The target is a phosphoribosyltransferase domain-containing protein from the Patescibacteria group.

Target sequence: MMFKDRQEAGELLAQKLRKIIKGEDFVTVTLLRGGIVLGKRISDYYGIPLLPLSVKKIGAPLNPELAIGAVTFDKTSYFDKDLIGHLRVDEDYIERLLEIKSKEALMLHQQFKDKISLKDKKVIIVDDGIATGTTAICASIYTRKQGAKRIILATPVIGKDTFTNIKKYFDRVVFLKIVDNFMSVSQFYKNFPQITDRDVLNFLL

Starting nanobody sequence: QLQLVESGGGLVQAGGSMRLSCAASRNVFYLSMGWHRQAPGKQRELVAKILANLDRYADSVKGRFTISRDNTKNTVYLQMNSLKVEDTAVYYCAARERSLSETYWGQGTQVTVSS

In silico complex, binder last:
Amino acid sequence: MMFKDRQEAGELLAQKLRKIIKGEDFVTVTLLRGGIVLGKRISDYYGIPLLPLSVKKIGAPLNPELAIGAVTFDKTSYFDKDLIGHLRVDEDYIERLLEIKSKEALMLHQQFKDKISLKDKKVIIVDDGIATGTTAICASIYTRKQGAKRIILATPVIGKDTFTNIKKYFDRVVFLKIVDNFMSVSQFYKNFPQITDRDVLNFLL
Amino acid sequence: QLQLVESGGGLVQAGGSMRLSCAASRNVFYLSMGWHRQAPGKQRELVAKILANLDRYADSVKGRFTISRDNTKNTVYLQMNSLKVEDTAVYYCAARERSLSETYWGQGTQVTVSS
Repeated sequence: MMFKDRQEAGELLAQKLRKIIKGEDFVTVTLLRGGIVLGKRISDYYGIPLLPLSVKKIGAPLNPELAIGAVTFDKTSYFDKDLIGHLRVDEDYIERLLEIKSKEALMLHQQFKDKISLKDKKVIIVDDGIATGTTAICASIYTRKQGAKRIILATPVIGKDTFTNIKKYFDRVVFLKIVDNFMSVSQFYKNFPQITDRDVLNFLL
Repeated sequence: QLQLVESGGGLVQAGGSMRLSCAASRNVFYLSMGWHRQAPGKQRELVAKILANLDRYADSVKGRFTISRDNTKNTVYLQMNSLKVEDTAVYYCAARERSLSETYWGQGTQVTVSS
């Protein structure tokens, strides 16, 4: 199945969440930048708050598109130990990228005006696709640190191996499609335009 | 600046277990932290270190020791299982802040393993 775009995927994902989003105290937390489109659709569908989360992925030294870890604006971090061992990633590289990416995450975070507490909330973390899952895991760690009562991951598409590895970080994982050979998120969308920081801010208006 | 306080040391029989704790005076979950030990008459040596969720161990303790951290308590732990007499040493907590070119040390805690 190939989605037309993020808006369609978000609408389908919202429908899938009907049996899960019951009662009060839900908050949609969207992974930036592409997740904002899906998160907005879900938030509007259920009338629940939308909170952007600034999480920056840390790419492999020779392949920046391959996430080996992630860091939030508050310096919450997570790294894929097996991938780092396999690629023999230098510890100095990890420390340097942590500093750089946490500063980038903070600069983006400071542009957001919403101050919604996640304490005792049921949080739905949303992204447009879960390849390695490092940003999703990092978001779960951050969200639990903030006192969330329940943490749900919702995404249109996830890799089968990734799902197996990350499901323990969430109370529930919701998806529309699970695949064996996950090369890139863009492969599952007919239209997959780049989402800019300005686009994110416009979605939050 | 950063203060590190170790606890949990003491006397234990060979084959036993012990957990060391290192409380930091502020949030340091983004720093490389670790445990070193110094036996009488020997040089201080790295035992284990952790950066975020990435842990590494000296060969002499692999499979017996586990380093972990609790970011909500600003605390790093060293779980020591299957202790041997040669594990007897003063254990020091360390944290490295690369941006300041600083290494912070705790006061040390004595671990004594009796046969």

All structures and binding outcomes described here are computed predictions, not measurements.

## Variant 1: position 51

With tyrosine in place of Leu51 in the binder's CDR2 (numbering is sequential along each chain), predicted affinity decreases sharply. Leucine rests against Glu91, Ile94 and Glu95 on a target helix, whereas the variant cannot be placed reliably on the target. The aromatic ring may be too bulky here. The starting design remains the running best.

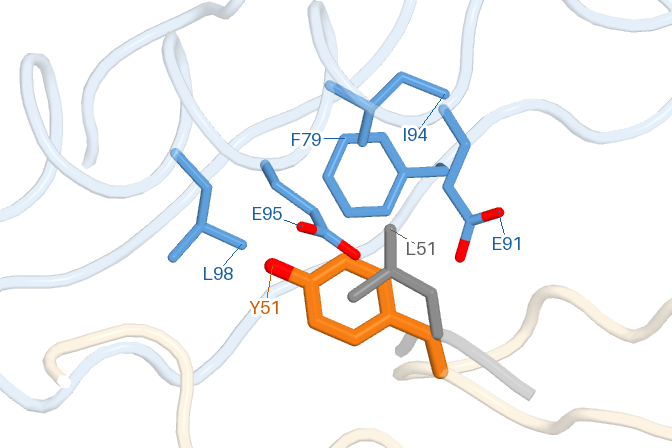
Tyrosine in place of Leu51, with the old side chain in gray, the new one in orange, and target Phe79, Glu91, Ile94, Glu95 and Leu98 in blue. Each close-up shows one of several predicted models, with close polar atoms joined by dashes; the text counts only contacts that most of the models share.

## Variant 2: position 51

Asparagine in place of Leu51 is predicted to be very damaging. The helix contacts give way to an uncertain binding mode. Asparagine is close to leucine in size but polar, which suggests that this site needs hydrophobic character as well as a good fit.

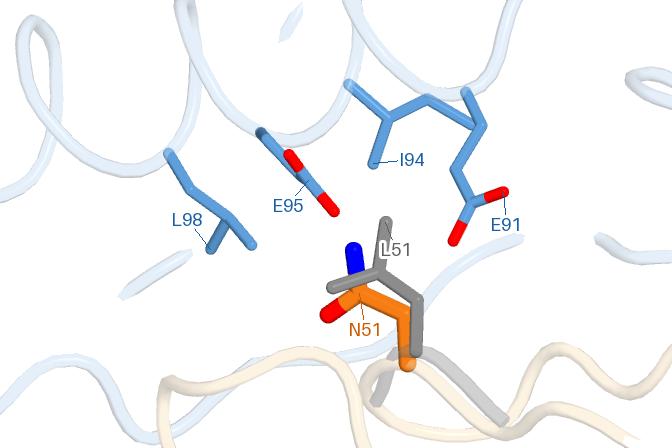
Asparagine in place of Leu51, beside target Glu91, Ile94, Glu95 and Leu98.

## Variant 3: positions 51 and 98

A variant with tryptophan in place of Leu51 and histidine in place of Arg98 scores far below the running best. Arg98, in CDR3, forms salt bridges with target Asp92 and Glu95, which a mostly neutral histidine is unlikely to keep. Tryptophan may also crowd the helix that leucine touches. No dependable complex emerges, and either substitution could be responsible.

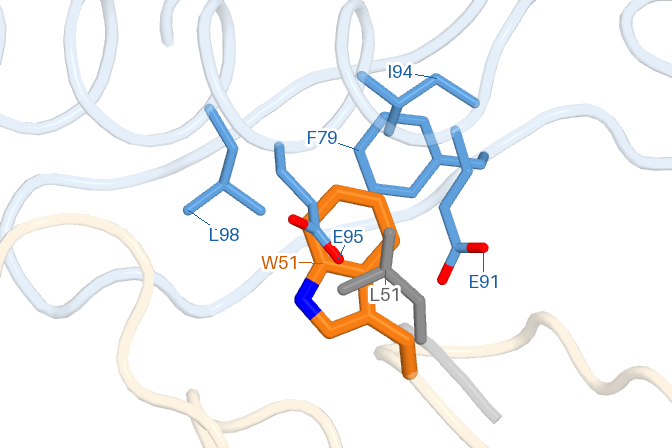
Tryptophan in place of Leu51, with target Phe79, Glu91, Ile94, Glu95 and Leu98.

## Variant 4: positions 49 and 53

Predicted affinity is much lower with asparagine in place of Lys49 and leucine in place of Asn53. In the running best, Lys49 pairs with the charge of target Glu91, while Asn53 lies against target Tyr78 and Phe79 and hydrogen-bonds to the Phe79 backbone. The substitutions remove a charge and a polar amide together, so their effects cannot be separated, and the new contacts are uncertain.

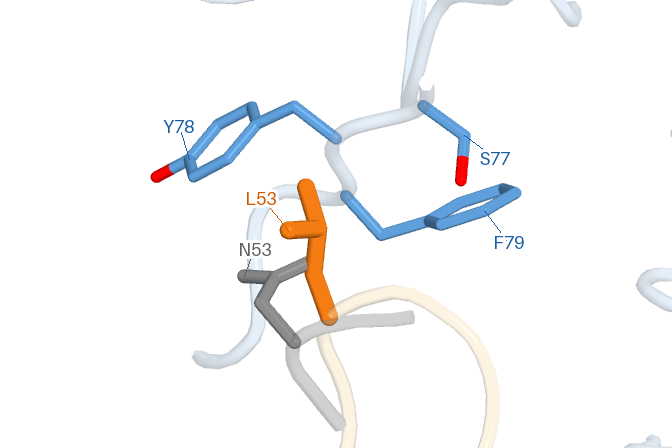
Leucine in place of Asn53, overlaid on the earlier design's pose, near target Ser77, Tyr78 and Phe79.

## Variant 5: position 98

Lysine in place of Arg98 is predicted to be tolerated, with essentially no change in affinity. Lysine keeps the salt bridge to target Asp92 but loses the one to Glu95, which gains a backbone hydrogen bond with binder Ser32. Binder Phe29 trades target Thr76 for Leu98, and binder Tyr30 leaves target Lys75. These shifts appear to balance, and the running best keeps arginine.

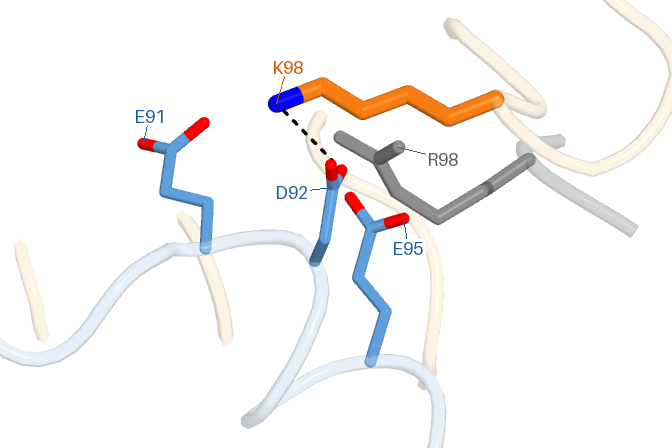
Lysine in place of Arg98, with the old binder overlaid on the new pose, near target Glu91, Asp92 and Glu95.

## Variant 6: positions 27 and 53

With serine in place of Asn27 and aspartate in place of Asn53, the nanobody is predicted to bind worse. Asn27, in CDR1, only grazes target Lys145, whereas Asn53 bonds to the backbone of target Phe79. Aspartate lacks asparagine's side-chain hydrogen-bond donor, a plausible cause, but the variant's placement is unclear and serine may contribute.

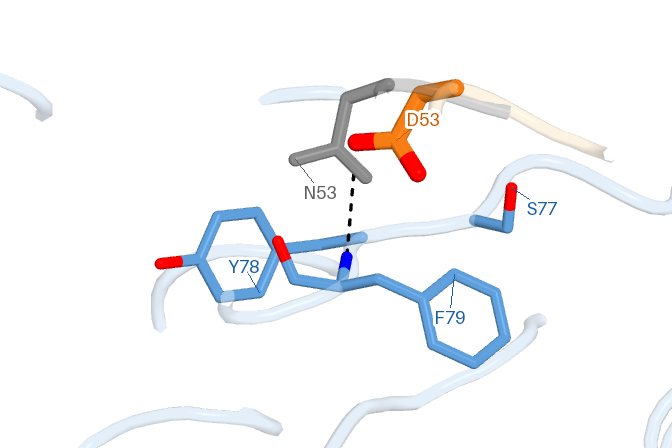
Aspartate in place of Asn53, beside target Ser77, Tyr78 and Phe79.

## Variant 7: position 54

Glutamine in place of Leu54 greatly decreases predicted affinity. Leucine nestles among target Phe79, Lys81 and Ile84, where an aromatic ring, a lysine's carbon chain and a branched side chain offer a largely nonpolar surface. A polar amide probably suits that patch poorly, although no trustworthy pose shows where it goes.

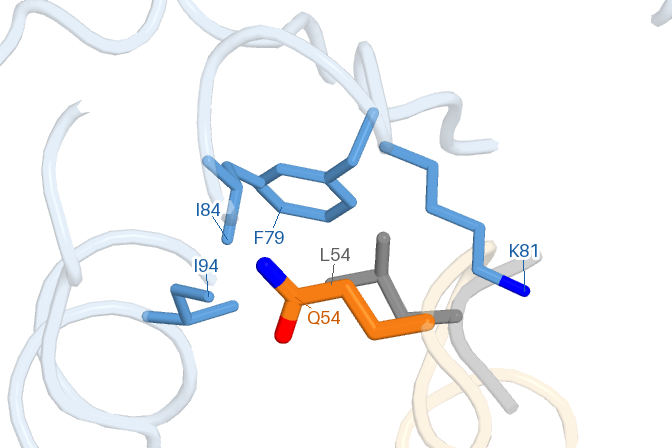
Glutamine in place of Leu54, overlaid on the earlier design's pose, among target Phe79, Lys81, Ile84 and Ile94.

## Variant 8: position 52

The variant with leucine in place of Ala52 is predicted to bind far worse. Alanine's methyl group touches target Phe79, and with leucine the complex is no longer well defined. Extra hydrophobic surface helps only where it fits, and there may be little room this close to the target strand.

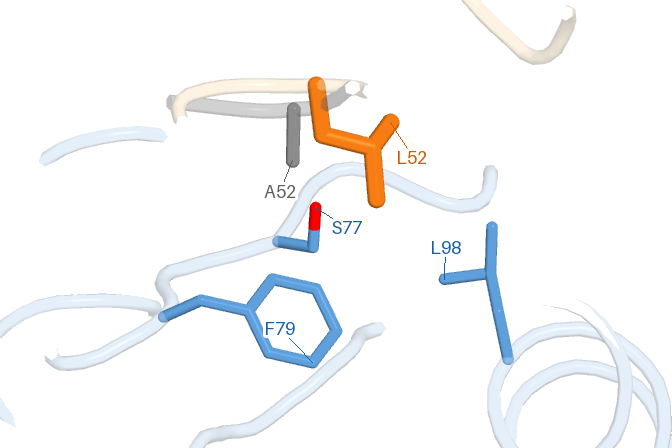
Leucine in place of Ala52, with target Ser77, Phe79 and Leu98.

## Variant 9: position 53

Serine in place of Asn53 scores far below the running best. This substitution stands alone, so it shows that position 53 itself matters to the prediction. Serine's contacts are unresolved, but it may be too short to reproduce asparagine's hydrogen bond to the target Phe79 backbone and its packing against Tyr78 and Phe79.

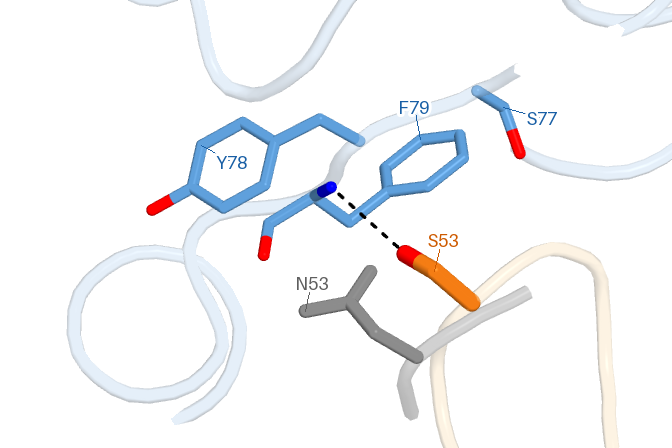
Serine in place of Asn53, next to target Ser77, Tyr78 and Phe79.

## Variant 10: position 27

With glutamine in place of Asn27, predicted affinity increases. Asparagine just brushes target Lys145, and glutamine has no consistent target partner, so the local contacts do not explain the gain. Elsewhere, binder Lys49 adds packing against target Glu91 and binder Ala52 against target Ser77, while binder Leu51 loses target Ile94 and Glu95. This variant becomes the running best, and Gln27 is carried forward.

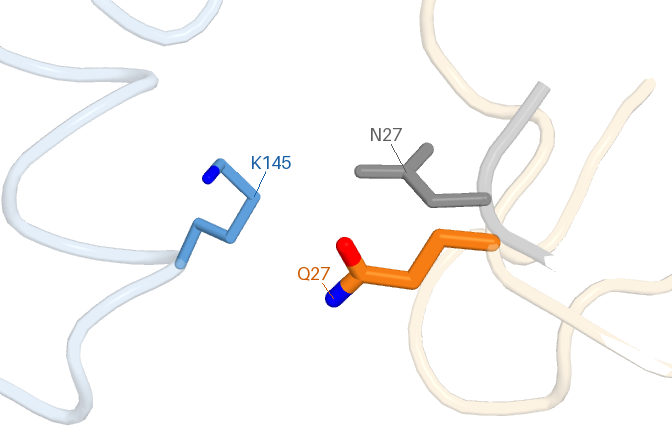
Glutamine in place of Asn27, shown with target Lys145.

## Variant 11: positions 53 and 98

Combining aspartate in place of Asn53 with tyrosine in place of Arg98 is predicted to be highly damaging. The pair removes both the amide that lies along target Phe79 and the charge that pairs with target Asp92, and no reliable arrangement results. Neither substitution is isolated, though the outcome agrees with the earlier losses whenever Asn53 is replaced.

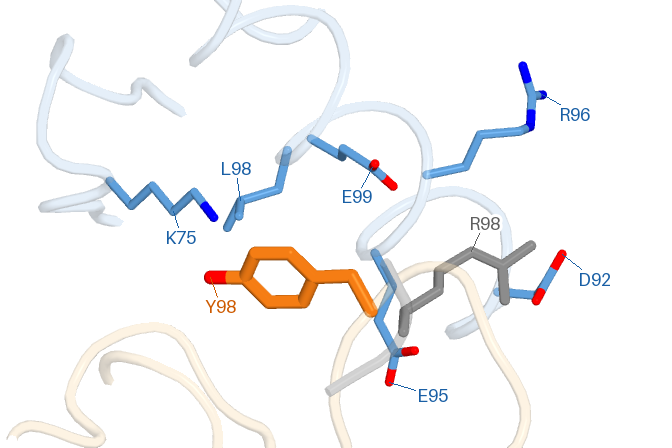
Tyrosine in place of Arg98, overlaid on the earlier design's pose, with target Lys75, Asp92, Glu95, Arg96, Leu98 and Glu99.

## Variant 12: position 30

Aspartate in place of Tyr30 leaves predicted affinity about the same. Both side chains lean on target Lys75, so the ring seems dispensable. Aspartate forms no modelled salt bridge with that lysine, a reminder that neighbouring opposite charges do not guarantee a gain. The running best keeps Tyr30.

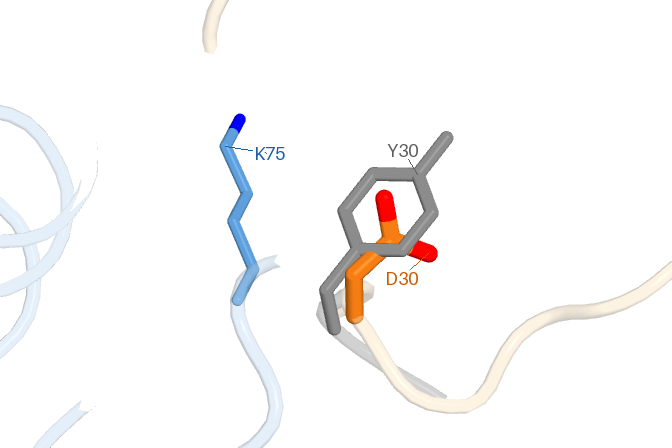
Aspartate in place of Tyr30, beside target Lys75.

## Variant 13: position 52

Serine in place of Ala52 is predicted to be advantageous. It preserves the contact with target Phe79 and turns simple packing against target Ser77 into hydrogen bonds with that residue's backbone and side chain. Unlike leucine, serine is presumably small enough to fit, and its hydroxyl finds polar partners. Binder Leu51 also settles against target Glu95 and Leu98, and binder Arg98 regains its salt bridge to Glu95. Ser52 joins Gln27 in the running best.

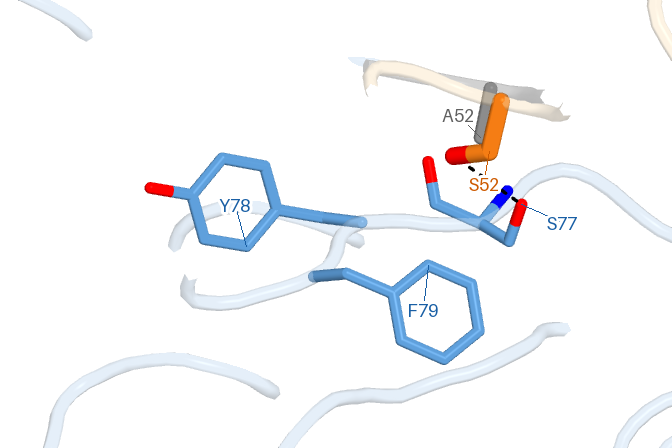
Serine in place of Ala52, with target Ser77, Tyr78 and Phe79.

## Variant 14: positions 31 and 98

Predicted affinity is higher with phenylalanine in place of Leu31 and tryptophan in place of Arg98. Position 31 makes no lasting contact with the target before or after. Tryptophan gives up arginine's salt bridges to target Asp92 and Glu95 and lies against target Lys75, Leu98, Glu99 and Ser102. Binder Glu97 gains a salt bridge to Lys75, while binder Phe29 loses target Thr76.

Packing the broad indole ring may outweigh the lost charge pairs, but Phe31 could also help by shaping CDR1, so the credit stays with the pair. Both enter the running best.

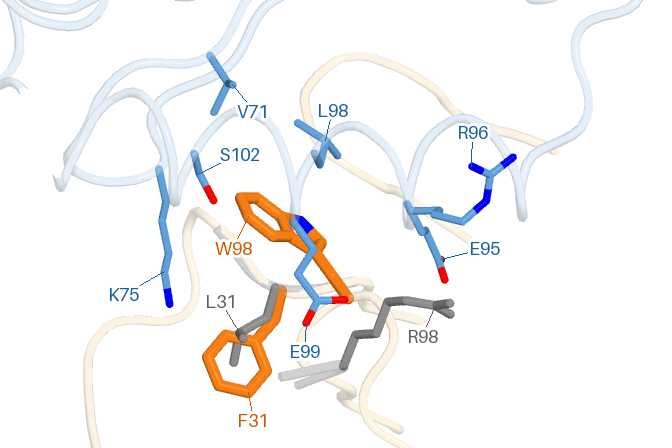
Tryptophan in place of Arg98 and phenylalanine in place of Leu31, with target residues including Lys75, Leu98, Glu99 and Ser102.

## Variant 15: position 29

Alanine in place of Phe29 lowers predicted affinity. The phenyl ring reaches target Lys75 and Lys145, probably using their long carbon chains as a packing surface, whereas alanine maintains no target contact. Phe29 stays.

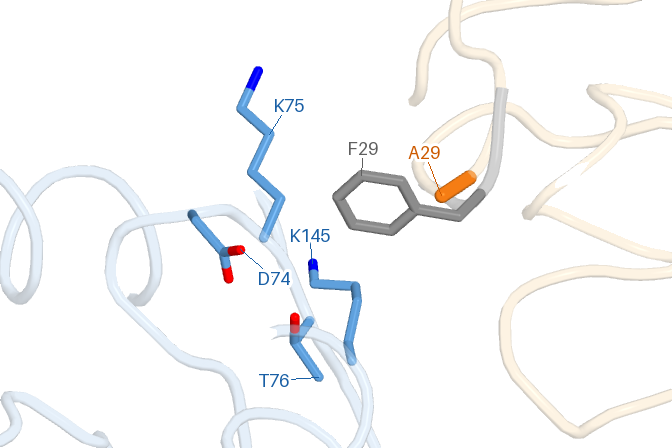
Alanine in place of Phe29, near target Asp74, Lys75, Thr76 and Lys145.

## What this target wants from a binder

The best design overall is variant 14, which carries Gln27, Phe31, Ser52 and Trp98. It is predicted to bind far better than the starting nanobody, and its interface is modelled with confidence.

Final sequence: QLQLVESGGGLVQAGGSMRLSCAASRQVFYFSMGWHRQAPGKQRELVAKILSNLDRYADSVKGRFTISRDNTKNTVYLQMNSLKVEDTAVYYCAAREWSLSETYWGQGTQVTVSS

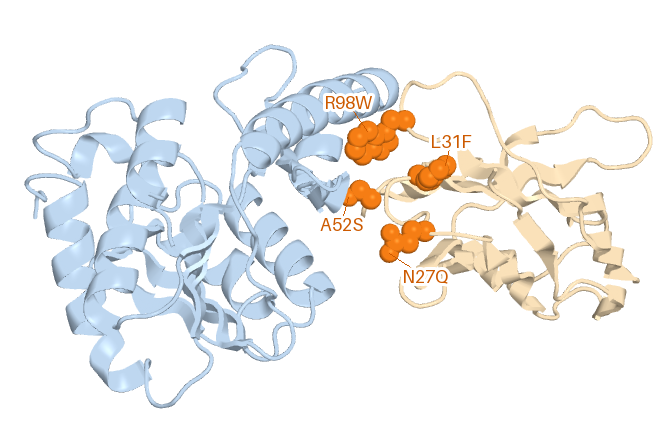
The final complex, with the target in pale blue, the binder in pale orange, and side chains that differ from the start as orange spheres.

The predictions favor a CDR2 closely fitted to the target strand from Ser77 to Phe79 and the nearby helices. On the binder, that means a small hydrogen-bonding serine at 52, asparagine at 53 to meet the strand's backbone, and leucines at 51 and 54 for nonpolar packing. Around this core, binder Lys49 and Arg56 form salt bridges with target Glu91, and binder Asp55 forms one with target Lys81, although none of these charges is tested alone.

In CDR3, the predictions favor tryptophan at 98 against the target helix, at least when Phe31 accompanies it. Polar contacts flank it: binder Arg96, Glu97 and Ser99 meet target Glu95, Lys75 and Glu99, respectively. In CDR1, they prefer phenylalanine to alanine at 29 and, for no clear structural reason, glutamine to asparagine at 27, while position 30 accepts tyrosine or aspartate.

The substitutions to avoid, by these predictions, are aromatic or polar residues at 51, bulk at 52, replacement of Asn53, a polar side chain at 54, and removal of the ring at 29.